# Side-chain swaps in a minibinder against a HicB-like antitoxin protein

The binder covered a varied surface on its target, a bacterial HicB-like antitoxin domain-containing protein: a strand edge, a helix mixing acidic and hydrophobic side chains, and loops bearing arginines. The 89-residue minibinder lay across this surface with its third and fourth helices. All structures and binding effects here were computed, and none was measured.

Target sequence: MGKTKITNEQKPQFVQGMPLLNIYIIKDNGKYMVKCPELDIVTEMDTAEQALDAILEIIREYSEDYRNREEIFIKSPNRFHHKPYVDKVLECKDKWELCELITVKYGHIYIR

Starting binder: GEEELENMIISYVENADKYKSMEEVLKAFAKEYEKFLKKENLSFEEAIRAFRKAADKLTKEIKKDEYKAEVLLDIDIIVRSMWYRIKGR

Here is the predicted structure of the unmutated complex.
Amino acid sequence: MGKTKITNEQKPQFVQGMPLLNIYIIKDNGKYMVKCPELDIVTEMDTAEQALDAILEIIREYSEDYRNREEIFIKSPNRFHHKPYVDKVLECKDKWELCELITVKYGHIYIR
Amino acid sequence: GEEELENMIISYVENADKYKSMEEVLKAFAKEYEKFLKKENLSFEEAIRAFRKAADKLTKEIKKDEYKAEVLLDIDIIVRSMWYRIKGR
Repeated sequence: MGKTKITNEQKPQFVQGMPLLNIYIIKDNGKYMVKCPELDIVTEMDTAEQALDAILEIIREYSEDYRNREEIFIKSPNRFHHKPYVDKVLECKDKWELCELITVKYGHIYIR
Repeated sequence: GEEELENMIISYVENADKYKSMEEVLKAFAKEYEKFLKKENLSFEEAIRAFRKAADKLTKEIKKDEYKAEVLLDIDIIVRSMWYRIKGR
């Protein structure tokens, strides 16, 4: 099995002010695919800026749904671990605080 | 608009067990939702409200049926991500 090359792979080095969410942006077929692996959210847009704005909005709205139906989400084997991220997202008062929770990475996925 | 999407979500979740697999019900929803988005002038806020209203109405059913609950939760992500892919241009 070949190793997937991720050009934005970062060792966990953050201690203070550590970002909680990674946002990967990959150019694919003339569009920008964007992914937040911690919350398993993916979308795509025509520009990197649009893709980033879209996924941040999705993250915020997903977090509100999670909290509104927490008893269902927390029982999901695929989603119970989202709760710490959701709680942090919902603590944000504005877009700037949300931006402090993220690290944006650009990369190519090596496929053998 | 919003009410039609709400009813679409409810229908796919209520009938999820009639599909061969979760993948098949989600694919079917995504195809119908894509057509709907291309025909309708629906805002992101309206799409989110439609999902939330559908989820409210499905609460008792999804508490009893873990499979349908998982389908609803996957539809949540599809509603948001596909909206941007189709409408967000």

Each variant was built on, and compared with, the best design so far, called the working design.

## D76Q

D76Q, in binder helix 4, was predicted to boost binding. The aspartate had sat close to another negative charge, target D65, whereas the neutral glutamine rested against target Y62. Relief of that repulsion probably outweighed the loss of packing between binder S81 and target T43. The swap was carried forward.

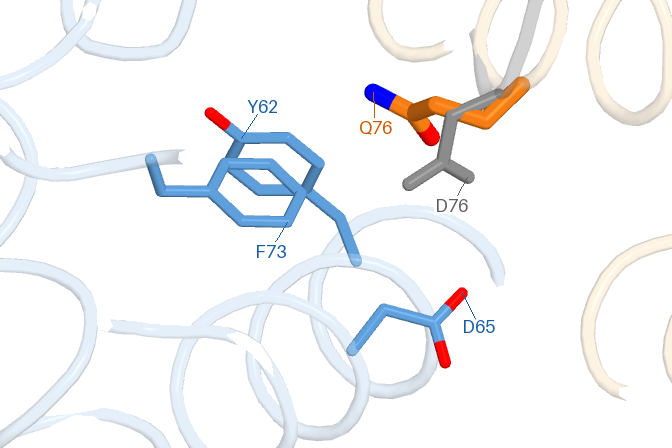
D76Q with target Y62, D65 and F73, showing the old side chain in gray, the new in orange and target residues in blue. Throughout, dashed lines are the polar contacts of just the one model drawn; the text counts only contacts that most of the models share.

## D74E

Lengthening a helix 4 acid with D74E diminished predicted binding, so D74 stayed. Either acid formed a salt bridge with target R79, but binder E70 now lost its own bridge to that arginine, and binder R80 its hydrogen bond to the target E61 backbone. Although binder Q76 gained a hydrogen bond to target D65, the extra length may have disrupted the sharing of R79.

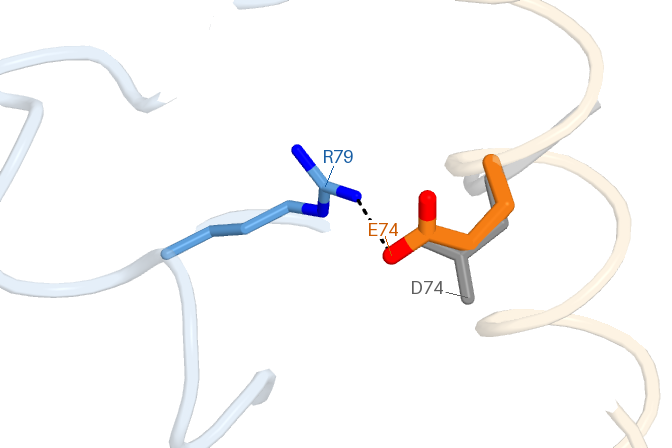
D74E beside target R79.

## D56W/R85H

Together, D56W and R85H were predicted to diminish binding greatly, and both were dropped. D56 in helix 3 had paired with target R69, and R85 in helix 4 with target E44. The variant could not be placed reliably on the target. Removing two salt-bridging charges was a plausible cause, though neither swap was isolated.

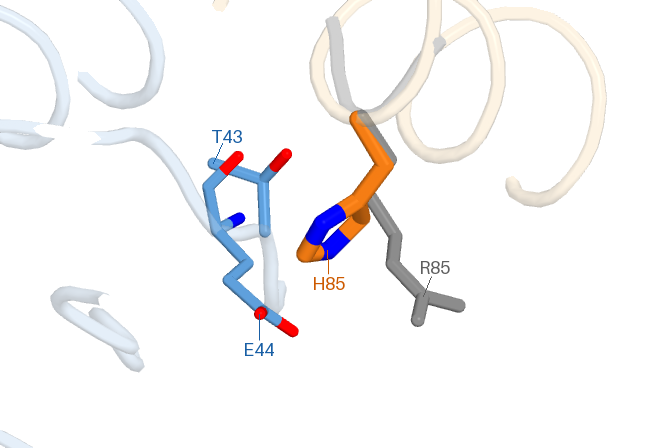
R85H, overlaid on the earlier design's pose, with target T43 and E44.

## D56Q/S81M

Modelled binding diminished with D56Q/S81M, leaving the working design unchanged. In helix 4, methionine kept the backbone hydrogen bond to target T43 and traded serine's bond to the target V42 backbone for packing against target I41 and V42. Glutamine lost the salt bridge to target R69, while binder R52 lost its backbone hydrogen bond to R69 and sat near its positive charge. The new packing apparently could not offset these polar losses.

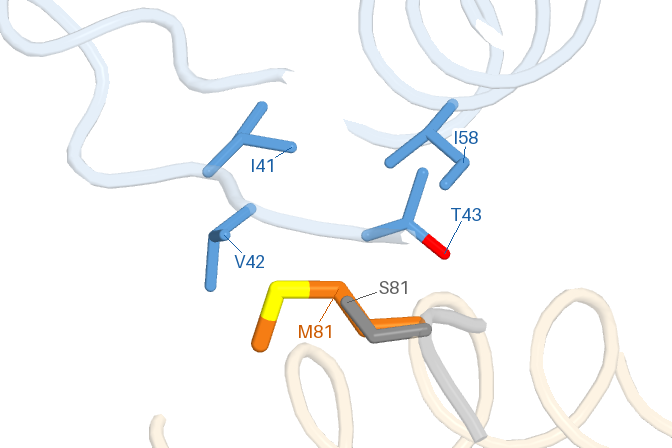
S81M among target I41, V42, T43 and I58.

## E70Q/G88L

The helix 4 pair E70Q/G88L was predicted to diminish binding and was set aside. E70 had hydrogen-bonded to target S76 and bridged to target R79, while G88 had only grazed target M45 and Q50. With the variant's position uncertain, either the lost charge or the added bulk could have been responsible.

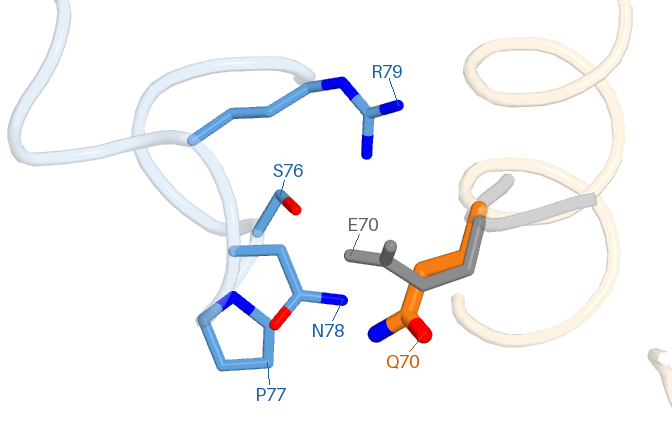
E70Q near target S76, P77, N78 and R79.

## T59D/R80G

T59D/R80G was predicted to boost binding greatly and became the working design. In helix 4, R80 had lain against target I58 and E61 and bridged to target D65; glycine merely brushed I58. In helix 3, T59 had lacked a steady partner, and aspartate sat near the like charge of target E71.

Those contacts did not explain the gain. However, binder F51 and Q76 now met target D65, the latter through a hydrogen bond. Removing the long arginine perhaps let its neighbors settle closer, but neither swap could be credited alone.

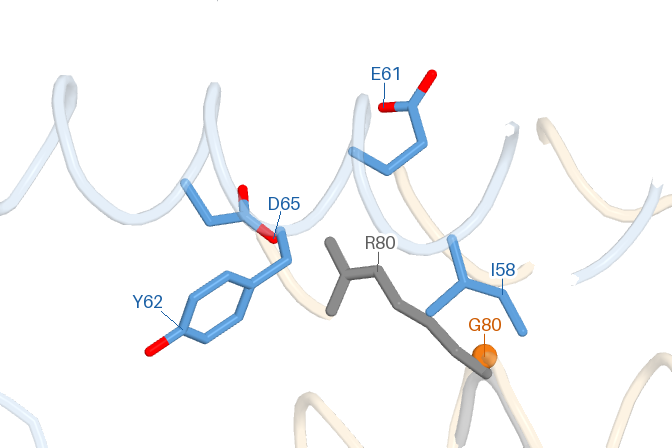
R80G with target I58, E61, Y62 and D65.

## R52F

Predicted binding diminished sharply with R52F, which was discarded. This helix 3 arginine had formed salt bridges with target E61, E64 and D65. No dependable arrangement emerged for the variant, but an uncharged aromatic ring seemed a poor match for that acidic cluster.

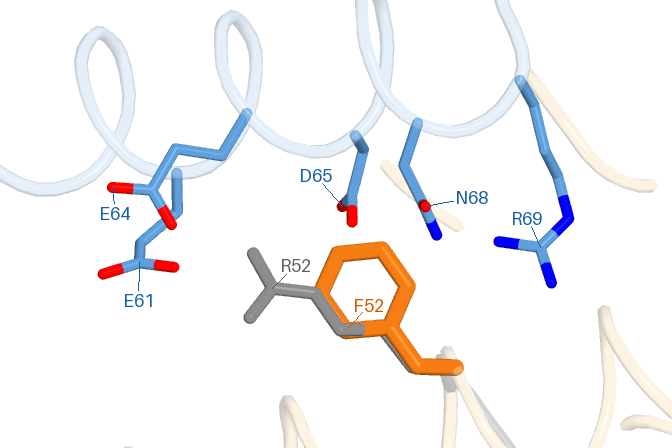
R52F, overlaid on the earlier design's pose, with target E61, E64, D65, N68 and R69.

## Y84R

Y84R, in helix 4, was expected to diminish binding severely, so tyrosine remained. Its ring had nestled among target M45, A54, E57 and I58. The variant's placement was unresolved; a flexible, charged arginine probably could not replace a broad ring on this largely nonpolar patch.

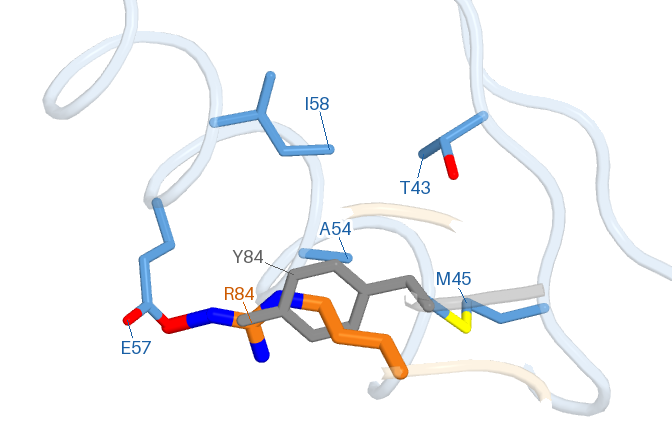
Y84R among target T43, M45, A54, E57 and I58.

## R85Y

One position along, R85Y greatly diminished computed binding and was not kept. The arginine had both lain against target E44 and paired with its charge. No reliable complex was obtained, but this result and the earlier pair containing R85H were consistent with a need for positive charge here.

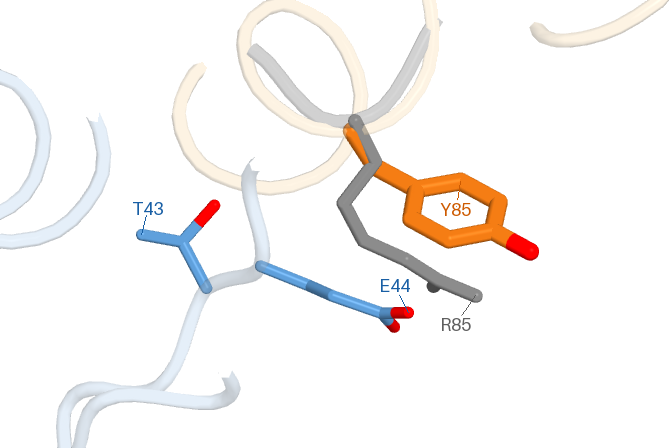
R85Y, overlaid on the earlier design's pose, with target T43 and E44.

## A55R

The helix 3 swap A55R was predicted to diminish binding steeply, and alanine was retained. Its methyl group had fitted against target R69. The variant's contacts could not be established, although arginine would plausibly bring both crowding and charge repulsion.

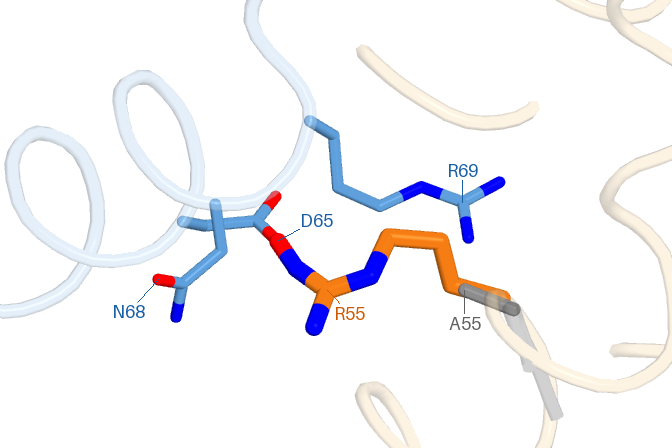
A55R near target D65, N68 and R69.

## E70S

With E70S, modelled binding diminished greatly, so glutamate stayed. Binder E70 had engaged target S76 and R79 in a loop, and the variant had no trustworthy placement. Serine, like the glutamine tried earlier alongside G88L, can form hydrogen bonds but not salt bridges, suggesting that the charge mattered.

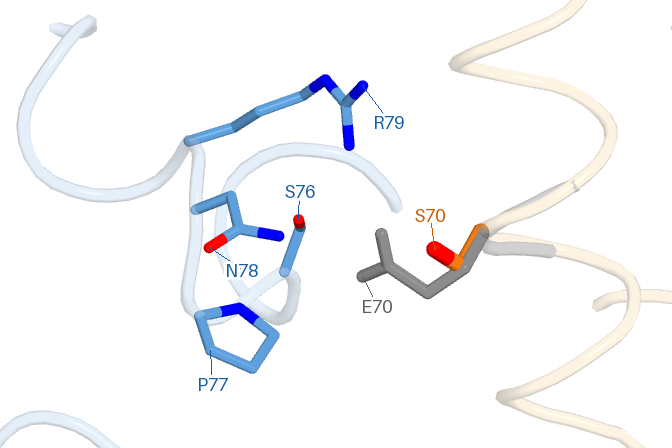
E70S, overlaid on the earlier design's pose, with target S76, P77, N78 and R79.

## D59Y/Y67F

Combining D59Y with Y67F was predicted to diminish binding, and neither was adopted. Tyrosine at 59 removed the like-charge pairing with target E71 and leaned on target R69 and I72, while binder position 67 had no steady target contact either way. Elsewhere, binder K63 gained contact with target I72, but binder F51 parted from target D65 and binder I77 from target I41. Local gains may have come at the expense of the wider fit.

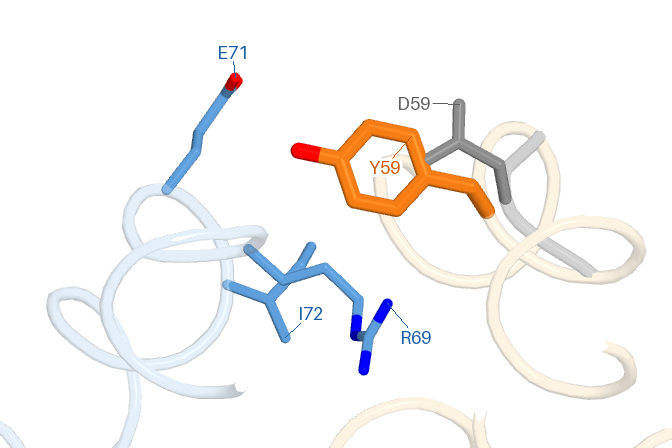
D59Y beside target R69, E71 and I72.

## A55Q

A55Q strongly diminished predicted binding and was rejected. Alanine had touched target R69, whereas the glutamine variant could not be positioned with confidence. Because a neutral replacement also fared badly, size seemed a better explanation than charge for the two results here.

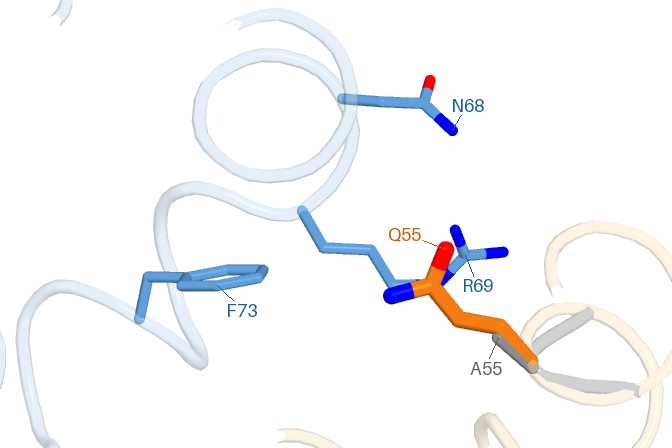
A55Q, overlaid on the earlier design's pose, with target N68, R69 and F73.

## Q76M

Binding was predicted to diminish greatly with Q76M, so glutamine remained. Methionine preserved the packing against target Y62 and D65 and added target F73, but lost the hydrogen bond to D65. Of the side chains tried here, only glutamine could donate such a bond, which may explain its advantage.

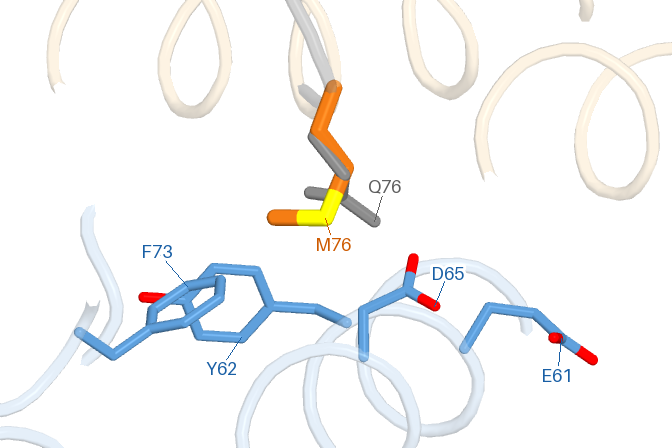
Q76M with target E61, Y62, D65 and F73.

## M8L/I48L

M8L/I48L diminished computed binding by a wide margin and was dropped. I48 in helix 3 had rested on target E61, while M8 in helix 1 had no lasting target contact. The variant's binding geometry was uncertain, and these contacts left so large an effect unexplained.

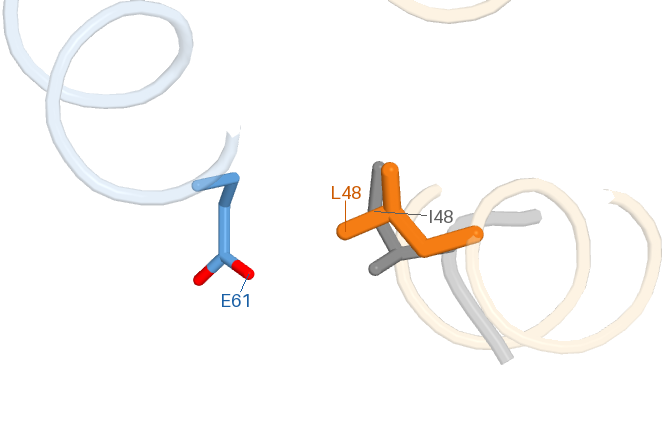
I48L beside target E61.

## F51K

In helix 3, F51K was predicted to diminish binding, and the working design stood. Lysine replaced the ring's contact with target D65 by salt bridges to target E61 and D65. Meanwhile, binder Q76 lost its packing against target Y62 and D65, as did binder I77 against target I41. The new charge pairs apparently did not repay that loss.

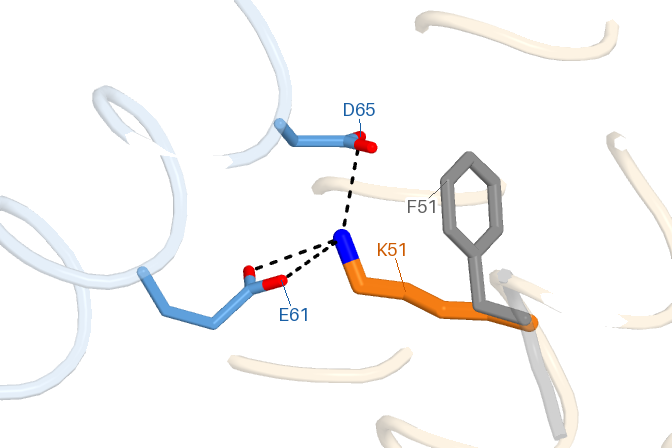
F51K with target E61 and D65.

## I77S

I77S, in helix 4, boosted predicted binding and entered the working design. Isoleucine had pressed against target I41 and Y62, whereas serine only skimmed target R79. Binder E70 gained a hydrogen bond to target N78, and binder R89 reached target K31, although E70 and binder Q76 lost packing against target S76 and Y62, respectively. The smaller residue may have allowed a favorable shift; its own contacts did not explain the gain.

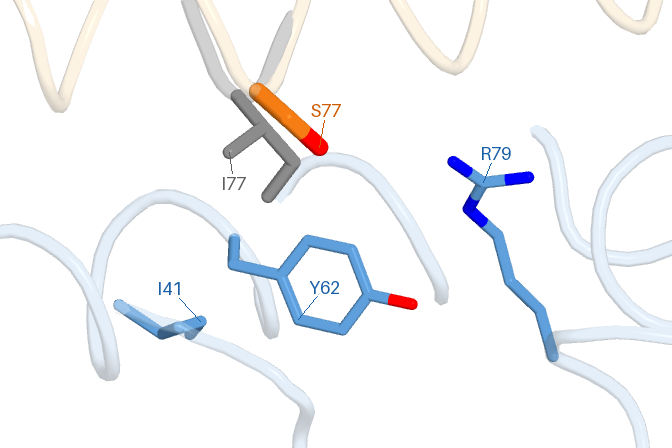
I77S among target I41, Y62 and R79.

## F44Y

Adding a hydroxyl in helix 3 with F44Y was predicted to diminish binding, so phenylalanine was kept. Both rings lay against target E57 and E61, and the contacts offered no explanation for the difference.

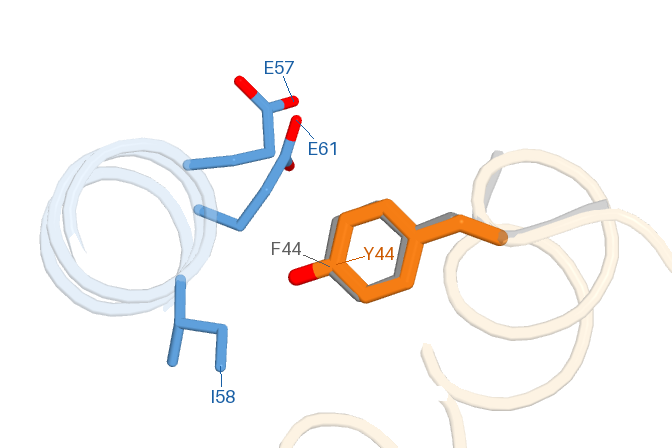
F44Y near target E57, I58 and E61.

## The resulting design

The best design overall carried T59D/D76Q/I77S/R80G. It had a confidently modelled interface and was predicted to bind far better than the start.

Final binder: GEEELENMIISYVENADKYKSMEEVLKAFAKEYEKFLKKENLSFEEAIRAFRKAADKLDKEIKKDEYKAEVLLDIQSIVGSMWYRIKGR

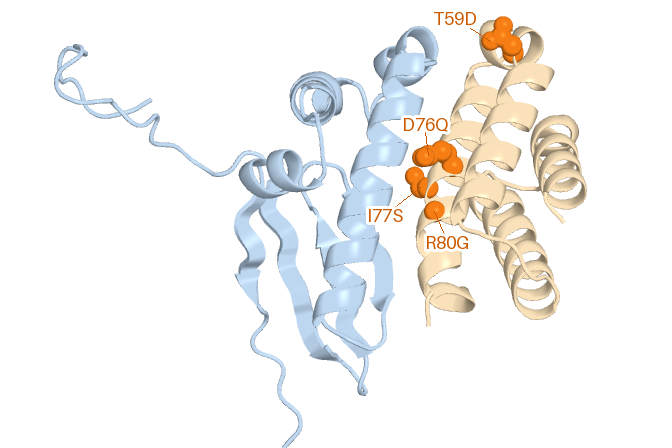
The whole final complex, with the target pale blue, the binder pale orange and side chains that differ from the start as orange spheres.

## What this target wanted from a binder

The predictions favored complementary charges at several anchors: binder R52 against target E61, E64 and D65, binder R85 against target E44, and binder E70 and D74 around target R79. In the final complex, binder D56 and D59 also bridged to target R69, though neither position was changed alone.

They also favored tyrosine at binder position 84 over the nonpolar patch, phenylalanines at 44 and 51, a small alanine at 55, and a neutral hydrogen-bond donor at 76, facing target D65. Small residues suited 77 and 80, although G80 was assessed only together with D59.

The changes to avoid, by these predictions, were removing anchor charges, lengthening the acid at 74, enlarging position 55, and placing an acid or a purely nonpolar side chain at 76. Extra contacts at one position were no assurance of better predicted binding when neighboring residues lost theirs.